Our target is RuvC from Sutterellaceae, an endonuclease that resolves Holliday junctions in DNA. The site runs along a β-strand beside an exposed phenylalanine, with a polar helix on one side and a proline-containing loop on the other.

Here is the target: MSETTRILGIDPGLNRTGFGVIDAVGGKLTVVTAGCIRIPAGDLSERLGTIYRSLSQIIEETKPTVAAAEIVFVNINPRSTLLLGQARGAALTCAAVHNLRVHEFTPSEIKQSAVGTGRATKEQVQMMMGEILGIRGPLQADAADALACAVTCAHTLRLADVTKLGKLQARTGTRSLKTASSRRSAWTQLAQNRNKESK

And here is our starting minibinder, 87 residues long: MSKEFTEFEKELIEEFEELVEEYSEEKGEKYEVREVRKLRSKKRPNQRILQFTYGAEDSEPERFLITYNGDDVIEKRVGSEEEEEEE

The predicted pose of the binder on its target:
Amino acid sequence: MSETTRILGIDPGLNRTGFGVIDAVGGKLTVVTAGCIRIPAGDLSERLGTIYRSLSQIIEETKPTVAAAEIVFVNINPRSTLLLGQARGAALTCAAVHNLRVHEFTPSEIKQSAVGTGRATKEQVQMMMGEILGIRGPLQADAADALACAVTCAHTLRLADVTKLGKLQARTGTRSLKTASSRRSAWTQLAQNRNKESK
Amino acid sequence: MSKEFTEFEKELIEEFEELVEEYSEEKGEKYEVREVRKLRSKKRPNQRILQFTYGAEDSEPERFLITYNGDDVIEKRVGSEEEEEEE
């Protein structure tokens, strides 16, 4: 429970790719590094290669074990969605080749984790990254977005650690949440109870 | 300093000084660039690094790195460990 988990957050893009590396120890989060990779204009394959090689260098230098990225949803502009998906594919392939565990989060999950509401603006999320991580100085938007993914991942992993008894309790329940009307809540509580019994 | 920096490097320095000034205004606390160093990595000898040391008065200094090759910026980052190589 007090082990350090090093998480690489990625904000993929064909012109700029943001990255953020944090250490999570229990509930404490610290920044290792965060920044932005500029991808020069050129053929798509060259741009994807730049994303891959640059992230590979960051992974080799910082040695994270986990990667986090935002889920991309198809929207009314399918071309921009496809292009973003290609940049994202290069980034996630890089993480997978380096044997990182990859986690993905919706925009709403990231906003909920960073600001406490899924309806937060992107600017509110970016401002909160500086405050949550104690970053003193200019922080590029792409780096802040990548950090938001990493922070969301850290919170999710900590919640899983704290509630692993709740996941285990889903089948054996020692709480009063066995009523049919509490099935969603009961999954969390039941998992917690099961882990407690296995000790 | 001007003897040691190319025109491109001076542009990068000026750009970062502006960002620090903007940050200072947003926070209502004066942050300043304290030092700029030119570095290069032994692992990546074709890449150059400008390392900025900056911060508020009496506070622990922060670091910001711009990695570039010729006139192309490759990477900008904060909170980096020291990979100090000779200038």
């Amino acid at each position: 429970m007090s082990e350090t988990t090093r998480i690489l957050g990625i904000d993929p893009g064909l012109n700029r790719t943001g990255f953020g590396v944090i250490d999570a120890v229990g509930g404490k989060l610290t920044v290792v590094t965060a920044g932005c990779i500029r991808i020069p204009a050129g053929d798509l394959s060259e741009r994807l290669g730049t994303i891959y090689r640059s992230l590979s260098q960051i992974i080799e230098e910082t040695k994270p074990t986990v990667a986090a990225a935002e889920i991309v949803f198809v929207n009314i502009n399918p071309r921009s969605t496809l292009l973003l998906g290609q940049a994202r594919g290069a980034a996630l392939t890089c993480a997978a080749v380096h044997n990182l565990r990859v986690h993905e989060f919706t925009p709403s999950e990231i906003k909920q984790s960073a600001v406490g509401t899924g309806r937060a603006t992107k600017e509110q999320v970016q401002m909160m990254m500086g405050e949550i991580l104690g970053i003193r100085g200019p922080l590029q938007a792409d780096a802040a977005d990548a950090l938001a993914c990493a922070v969301t991942c850290a919170h999710t992993l900590r919640l899983a650690d704290v509630t692993k008894l709740g996941k285990l309790q889903a089948r054996t329940g020692t709480r009063s949440l066995k009523t049919a009307s509490s099935r969603r809540s009961a999954w969390t509580q039941l998992a917690q109870n099961r882990n407690k019994e296995s000790k | 300093m001007s003897k040691e920096f190319t025109e491109f490097e001076k542009e990068l320095i000026e750009e970062f000084e502006e960002l620090v000034e903007e940050y200072s205004e947003e926070k209502g606390e004066k942050y300043e660039v304290r030092e700029v160093r030119k570095l290069r990595s032994k692992k990546r000898p074709n890449q150059r690094i400008l390392q900025f040391t900056y911060g508020a008065e009496d506070s622990e200094p922060e670091r910001f790195l711009i990695t570039y090759n010729g006139d192309d910026v490759i990477e900008k980052r904060v909170g980096s460990e020291e990979e100090e190589e000779e200038e």

The binder lays its fourth strand along the target's strand, pairing backbones with Ala34, Cys36 and Arg38, while its first helix covers the target's Pro138 loop. All structures and outcomes here are computational predictions, not measurements, and would take experiments to confirm.

Each round alters the best design so far, which we call the template. Substitutions are always in the binder, and the residues they touch belong to the target.

## Round 1

We begin with L19W/E75D. Leu19, in the first helix, rests on Pro138, and Glu75, in the fourth strand, lies against Phe19 of the target.

The modelled interaction gets stronger, and this becomes our template. Trp19 spans Pro138, Leu139 and Gln140, while Asp75 meets Ile37. The broad indole may help by covering more of the loop, though we cannot separate the two substitutions.

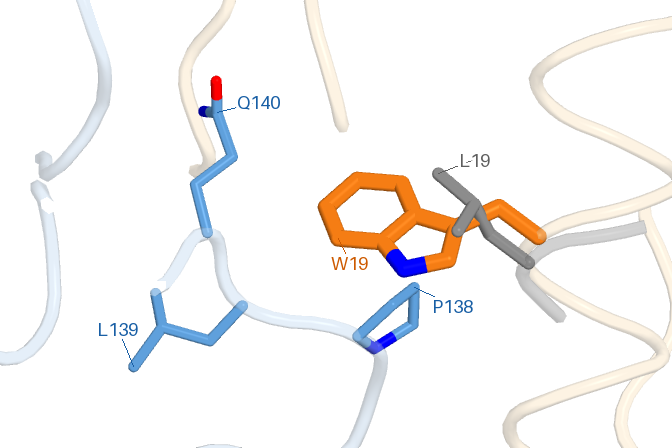
L19W beside Pro138, Leu139 and Gln140, with the old side chain gray, the new one orange and target residues blue. The close-ups each come from a single predicted structure, whose polar contacts are dashed; the discussion ignores those that don't recur across predictions.

## Round 2

Next comes R44Y/F64W. Arg44, in a loop, hydrogen-bonds to Gln57 and forms a salt bridge with Glu61. Phe64, in the third strand, only grazes Gln140.

The calculation strongly disfavors the pair and finds no reliable pose, so the template stands. Tyrosine cannot replace arginine's charge, a plausible cause.

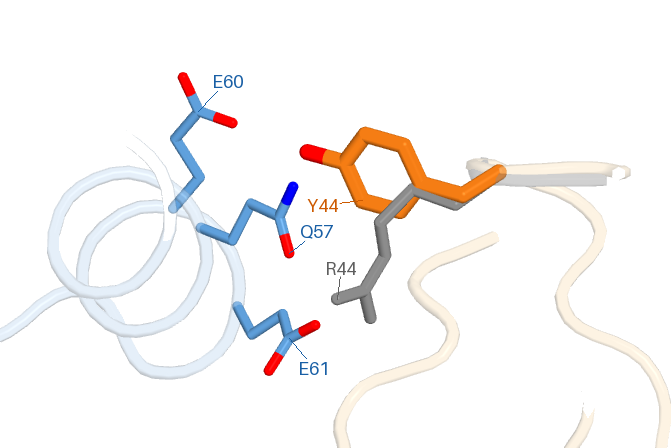
R44Y with the target's Gln57, Glu60 and Glu61.

## Round 3

Now take F16A/Y31F/R77M/G79E. Phe16 brushes Pro138, Tyr31 leans on Arg136, and Gly79 skims Val32. Arg77, in the fourth strand, lies across the target's Phe19 and pairs with Glu61.

The modelled interface deteriorates sharply, leaving no dependable placement, and we keep the template. Methionine could still cover an aromatic ring but cannot make the salt bridge, one suspect among several.

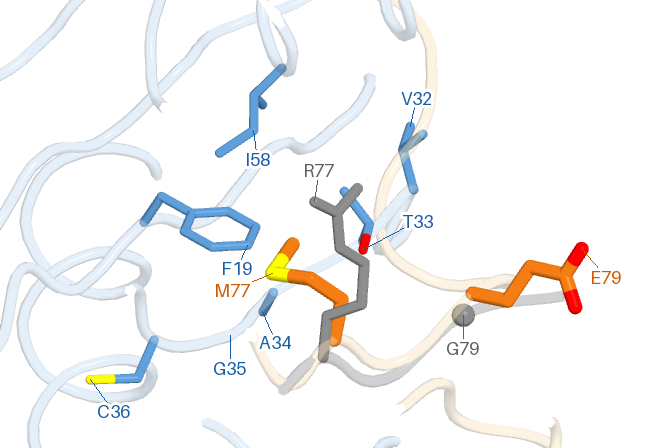
R77M/G79E near the target's Phe19 and Val32 through Cys36.

## Round 4

In E29A/R77N/E83L/E84L, the three glutamates are loop residues without lasting target contacts, while Arg77 engages Phe19 and Glu61.

This set is predicted to diminish binding greatly and is discarded. No clear pose emerges, perhaps because short, neutral asparagine lacks both the reach and the charge of arginine.

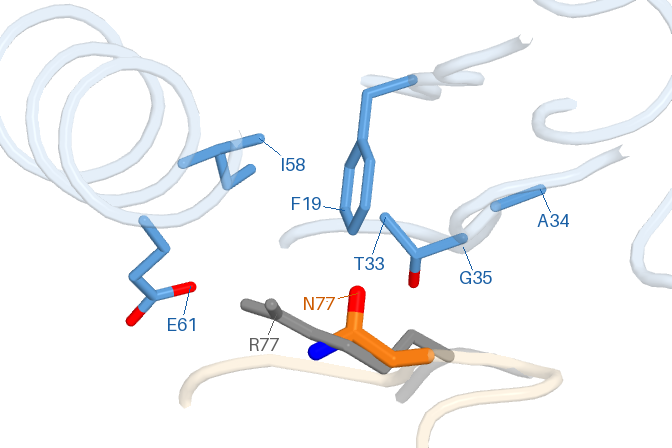
R77N with the target's Phe19, Ala34 and Glu61.

## Round 5

K43L/F64M/E84R works at the margins. Lys43 hardly reaches Glu60, Phe64 lightly touches Gln140, and Glu84 has no regular partner.

The modelled interaction gets much weaker, with no settled pose, so the template stays. Such faint contacts do not explain the loss.

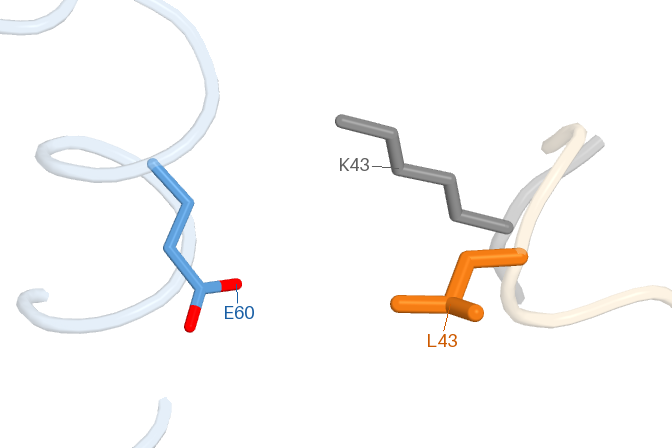
K43L beside the target's Glu60.

## Round 6

With Y31D/E62D/D75A we alter Tyr31 and Glu62, which both press against Arg136, and Asp75, which touches Ile37.

The variant is heavily disfavored by the calculation, cannot be placed reliably, and is dropped. All three side chains shrink, so reduced packing may outweigh any added attraction to Arg136.

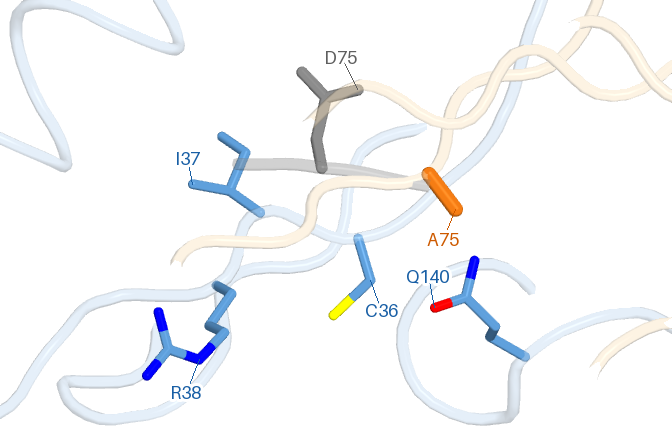
D75A near the target's Cys36, Ile37 and Arg38.

## Round 7

F64W/R77W puts tryptophans in place of Phe64, on the fringe of Gln140, and Arg77, the partner of Phe19 and Glu61.

Predicted binding diminishes steeply, and we retain the template. There is no trustworthy pose to inspect, but an indole at 77 would leave Glu61 without that salt bridge.

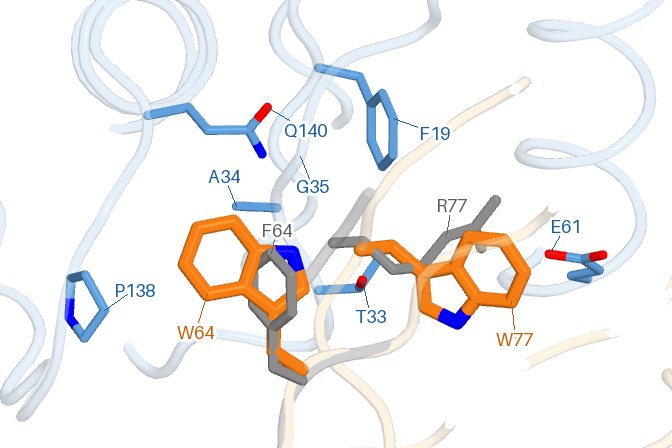
F64W/R77W with the target's Phe19, Glu61 and Gln140.

## Round 8

Y23W/Y54F changes two tyrosines that sit on Gly137 and Pro138. Tyr23, in the first helix, also hydrogen-bonds to the Gly137 backbone.

The modelled interface deteriorates badly and the binder finds no definite position, so we move on without either change. Both sites stay aromatic, which suggests that ring size or the lost hydroxyls matter along this loop.

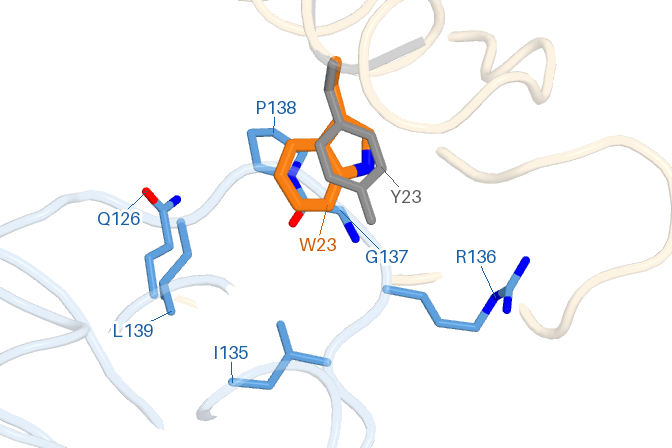
Y23W against the target's Arg136, Gly137 and Pro138.

## Round 9

Consider R44K/F64N. Arg44 holds Gln57 and Glu61, whereas Phe64 just reaches Gln140.

The calculation disfavors this by a wide margin, giving no credible pose, and the template is unchanged. Lysine keeps the charge but lacks arginine's fan of hydrogen-bond donors. Alternatively, asparagine at 64 may unsettle the binder's own sheet.

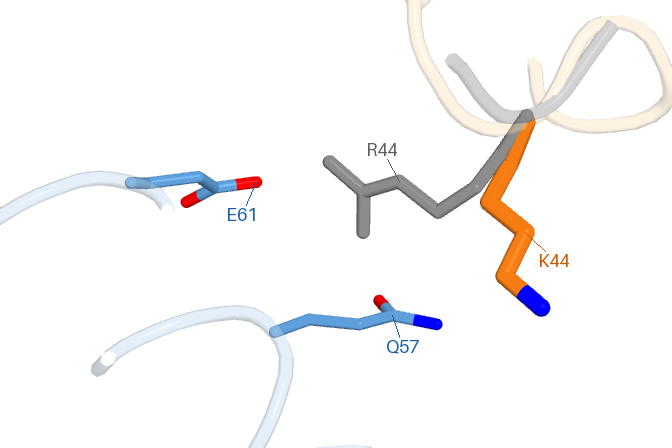
R44K facing the target's Gln57 and Glu61.

## Round 10

W19Y/R77H/E84Q replaces Trp19, spread over Pro138 through Gln140, Arg77, lying by Phe19 and Glu61, and Glu84, which has no steady partner.

The modelled interaction gets far weaker, without a convincing pose, and we set it aside. Histidine is shorter than arginine and mostly neutral, so it probably serves Glu61 poorly. Tyrosine also covers less surface than tryptophan.

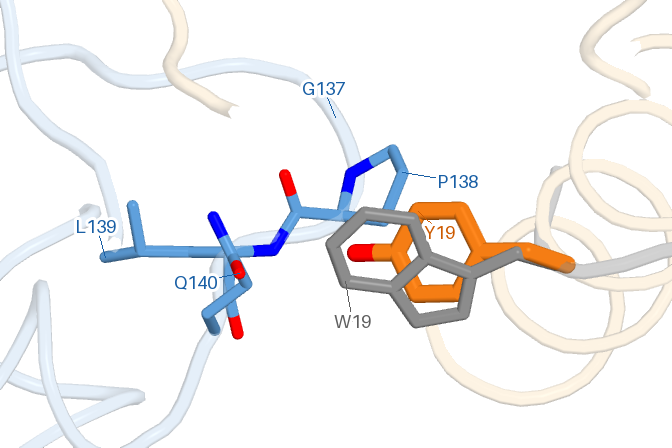
W19Y over the target's Pro138, Leu139 and Gln140.

## Round 11

R44Q/R77K changes both arginines that pair with Glu61. Arg44 additionally contacts Gln57, and Arg77 the target's Phe19.

Together they are predicted to diminish binding severely, and neither is kept. The pose becomes uncertain. Glutamine removes one charge and lysine reshapes the other, which may loosen the hold on the target's helix.

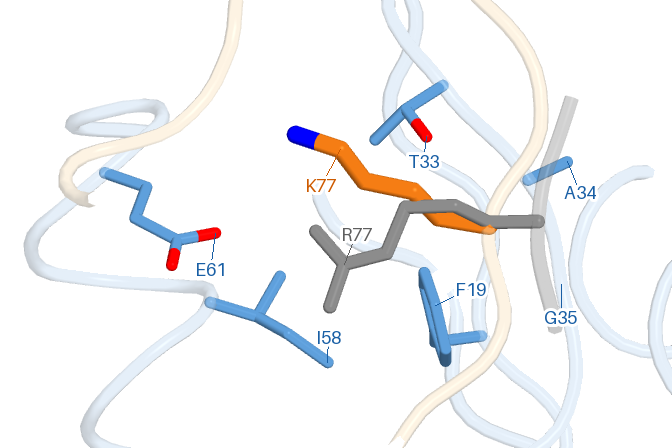
R77K between the target's Phe19 and Glu61.

## Round 12

We turn to S59K/D75I/V78I. Ser59 makes no persistent contact and Asp75 touches Ile37. Val78 packs against Ala34 and makes backbone hydrogen bonds to it and Thr33.

The modelled interface deteriorates greatly, no firm pose remains, and the template holds. Isoleucine normally suits strands, so the cause is unclear, although extra bulk beside Ala34 could disturb the pairing.

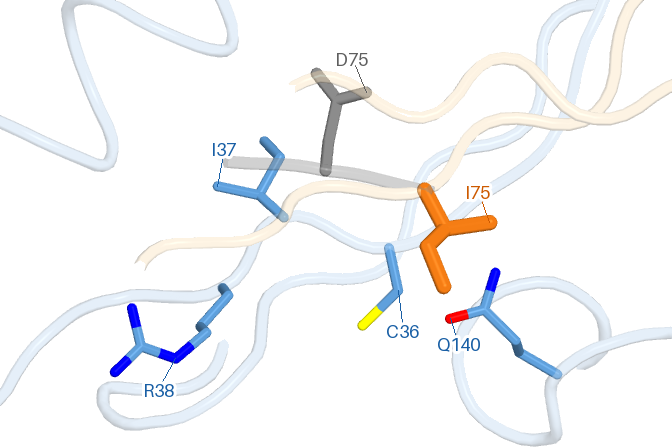
D75I alongside the target's Cys36, Ile37 and Arg38.

## Round 13

W19M/R44Y/E62G/R77W reaches across the site. Trp19 covers the Pro138 loop, Glu62 meets Arg136, and both arginines pair with Glu61.

The combination is strongly disfavored by the calculation and goes no further. It has no reliable pose, plausibly because both salt bridges to Glu61 are removed and glycine is a poor strand former.

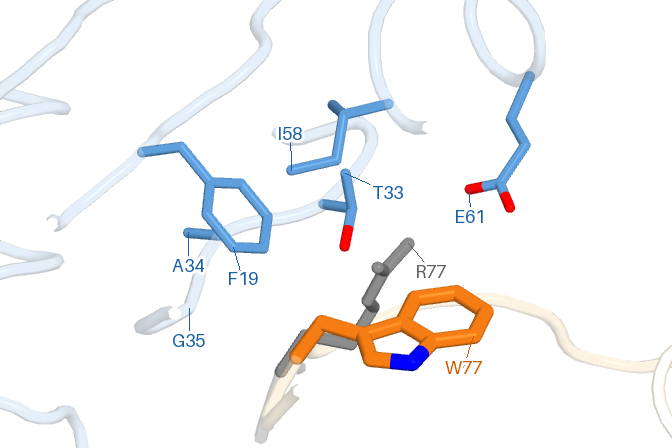
R77W near the target's Phe19, Ile58 and Glu61.

## Round 14

Now we have W19M/E26R/A56P/F64W. Trp19 lies over Pro138 through Gln140 and Phe64 grazes Gln140. Glu26 and Ala56 have no consistent target contacts.

This set is predicted to boost binding and becomes the template. Met19 touches only Pro138, while Trp64 packs against Gln140, perhaps using room that Trp19 vacates. Pro56 brushes Arg136, and Arg26 has no steady partner. The binder also shifts: Glu15 gains a salt bridge to Arg38, and Tyr31 moves from Arg136 to Gly137.

Notice that the fourth strand slips by one residue. Lys76 inherits Phe19 and Glu61, and Arg77 now pairs with Ala34. We cannot assign the gain to one substitution, but Met19 and Trp64, each seen in disfavored variants, are evidently acceptable together.

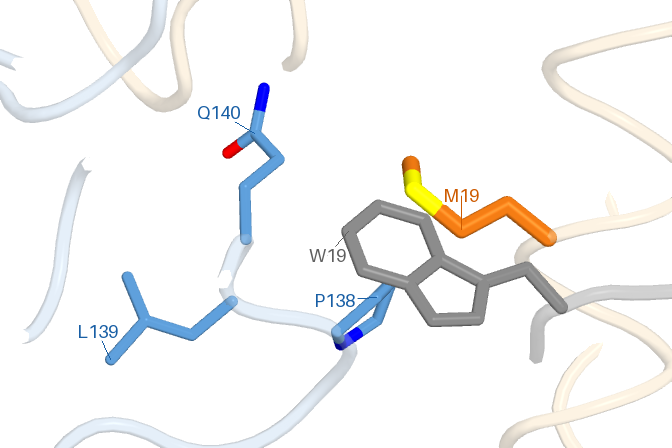
W19M beside the target's Pro138, Leu139 and Gln140.

## Round 15

Y23F/E29D/D72R/R77E alters Tyr23, hydrogen-bonded to Gly137, and Glu29, now paired with Arg136. Asp72 engages Thr50 and Arg53. Arg77 packs on Ala34 and Ile135 and hydrogen-bonds to the backbone of Arg136 and Pro138.

The modelled interaction gets much weaker, with no assured pose, so we keep the template. Arginine at 72 would likely repel Arg53, phenylalanine lacks the tyrosine hydroxyl, and glutamate cannot donate arginine's hydrogen bonds.

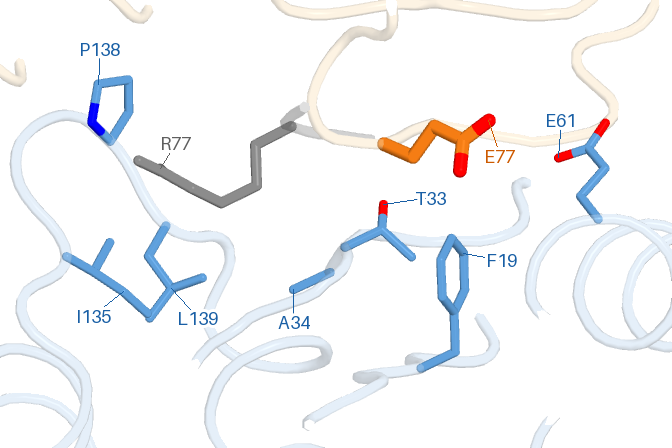
R77E near the target's Ala34, Ile135 and Pro138.

## Round 16

V20L/D72E adds one carbon to each of two side chains. Val20 barely reaches Pro138, and Asp72 contacts Thr50 and Arg53.

The modelled interface deteriorates, and the template stays. Leu20 does pack against Pro138, but the binder moves. Glu72 lands by Arg38 and Pro40, away from Thr50 and Arg53, and Glu15 loses its salt bridge. The rearrangement may cost more than the added packing returns.

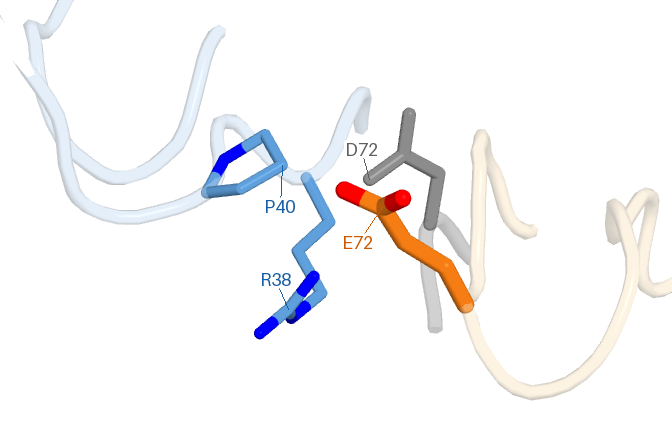
D72E with the target's Arg38 and Pro40.

## Round 17

In S2E/M19L/Q47L/K76R, Ser2 has no stable contact, Met19 rests on Pro138, and Gln47 hydrogen-bonds to Gln57. Lys76 engages the target's Phe19 and Glu61.

The calculation strongly disfavors the set, and we leave it behind. Leu19 keeps Pro138, but Leu47 loses Gln57 and Glu2 finds no partner. Arg76 pairs with Cys36 and touches Gln140, as position 76 did at the start. The strand appears to slip back, which may account for the loss.

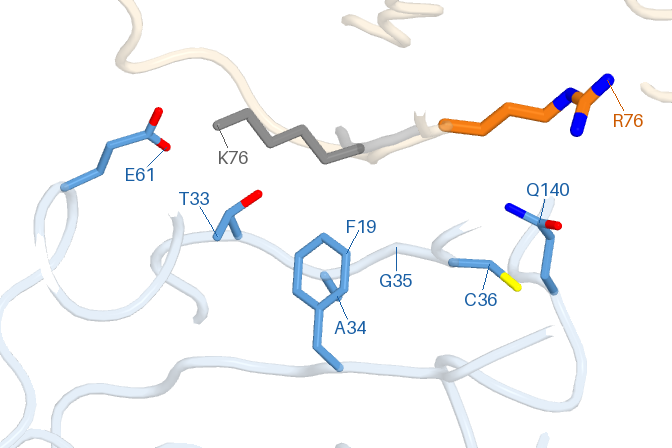
K76R with the target's Phe19, Cys36, Glu61 and Gln140.

## Round 18

D72E/D75E/R77W lies wholly in the fourth strand. Asp72 contacts Thr50 and Arg53, while Asp75 pairs with the Cys36 backbone and forms a salt bridge with Arg38. Arg77 sits by Ala34 and Ile135, hydrogen-bonding to the loop backbone.

The modelled interface improves, and we adopt all three. This time Glu72 keeps Thr50 and Arg53 and adds Pro40. The longer Glu75 reaches both Arg16 and Arg38 and hydrogen-bonds to Gln140. Trp77 preserves the strand pairing and packs against Val31 and Ile135.

Why might tryptophan suit 77 now, unlike in rounds 7 and 13? With Lys76 serving Glu61, this position faces a hydrophobic patch. Still, the credit belongs to the group.

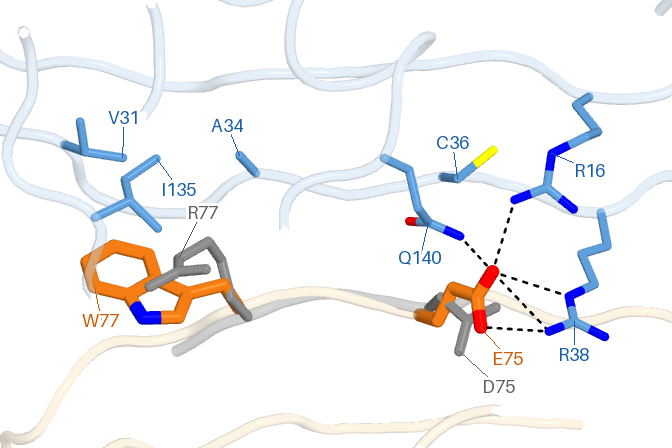
D75E/R77W with the target's Arg16, Val31, Arg38, Ile135 and Gln140.

## What the target asks for

The round 18 design is our best overall, with a confidently modelled interface and a far stronger predicted interaction than the start.

Its sequence is: MSKEFTEFEKELIEEFEEMVEEYSERKGEKYEVREVRKLRSKKRPNQRILQFTYGPEDSEPERWLITYNGDEVIEKWVGSEEEEEEE

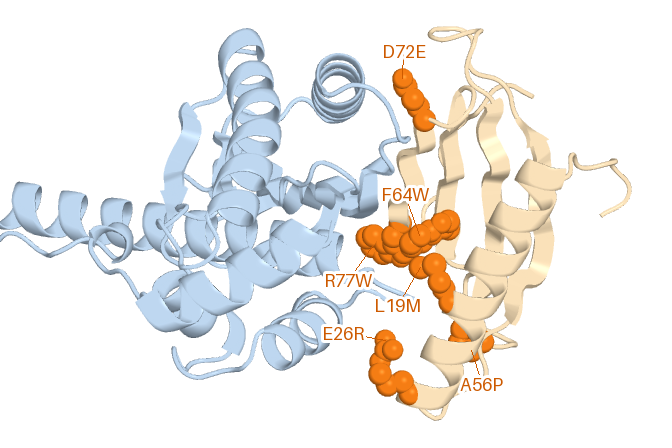
The final complex, with the target pale blue, the binder pale orange and side chains that differ from the start as orange spheres.

The predictions favor a strand whose residues 73, 75 and 77 pair with the target's Arg38, Cys36 and Ala34. In that register, they favor acids at 72 and 75 for the target's arginines, lysine at 76 for Phe19 and Glu61, and a large hydrophobic ring at 77 for Val31 and Ile135.

The target's Pro138 loop is covered by the binder's Phe16, Met19 and Val20, with Trp64 against Gln140. Tyr23 and Tyr54 supply both rings and hydrogen bonds to its backbone. On the helix side, the favored design keeps Arg44 for Glu60 and Glu61, and Gln47 for Gln57.

Because substitutions always come in groups here, the cautions are inferences. The predictions argue against removing the positive partners of Glu61, facing Arg53 with another positive charge, or replacing Tyr23. They also argue against choosing a strand side chain without checking the register, since a slip of one residue gives it different neighbors.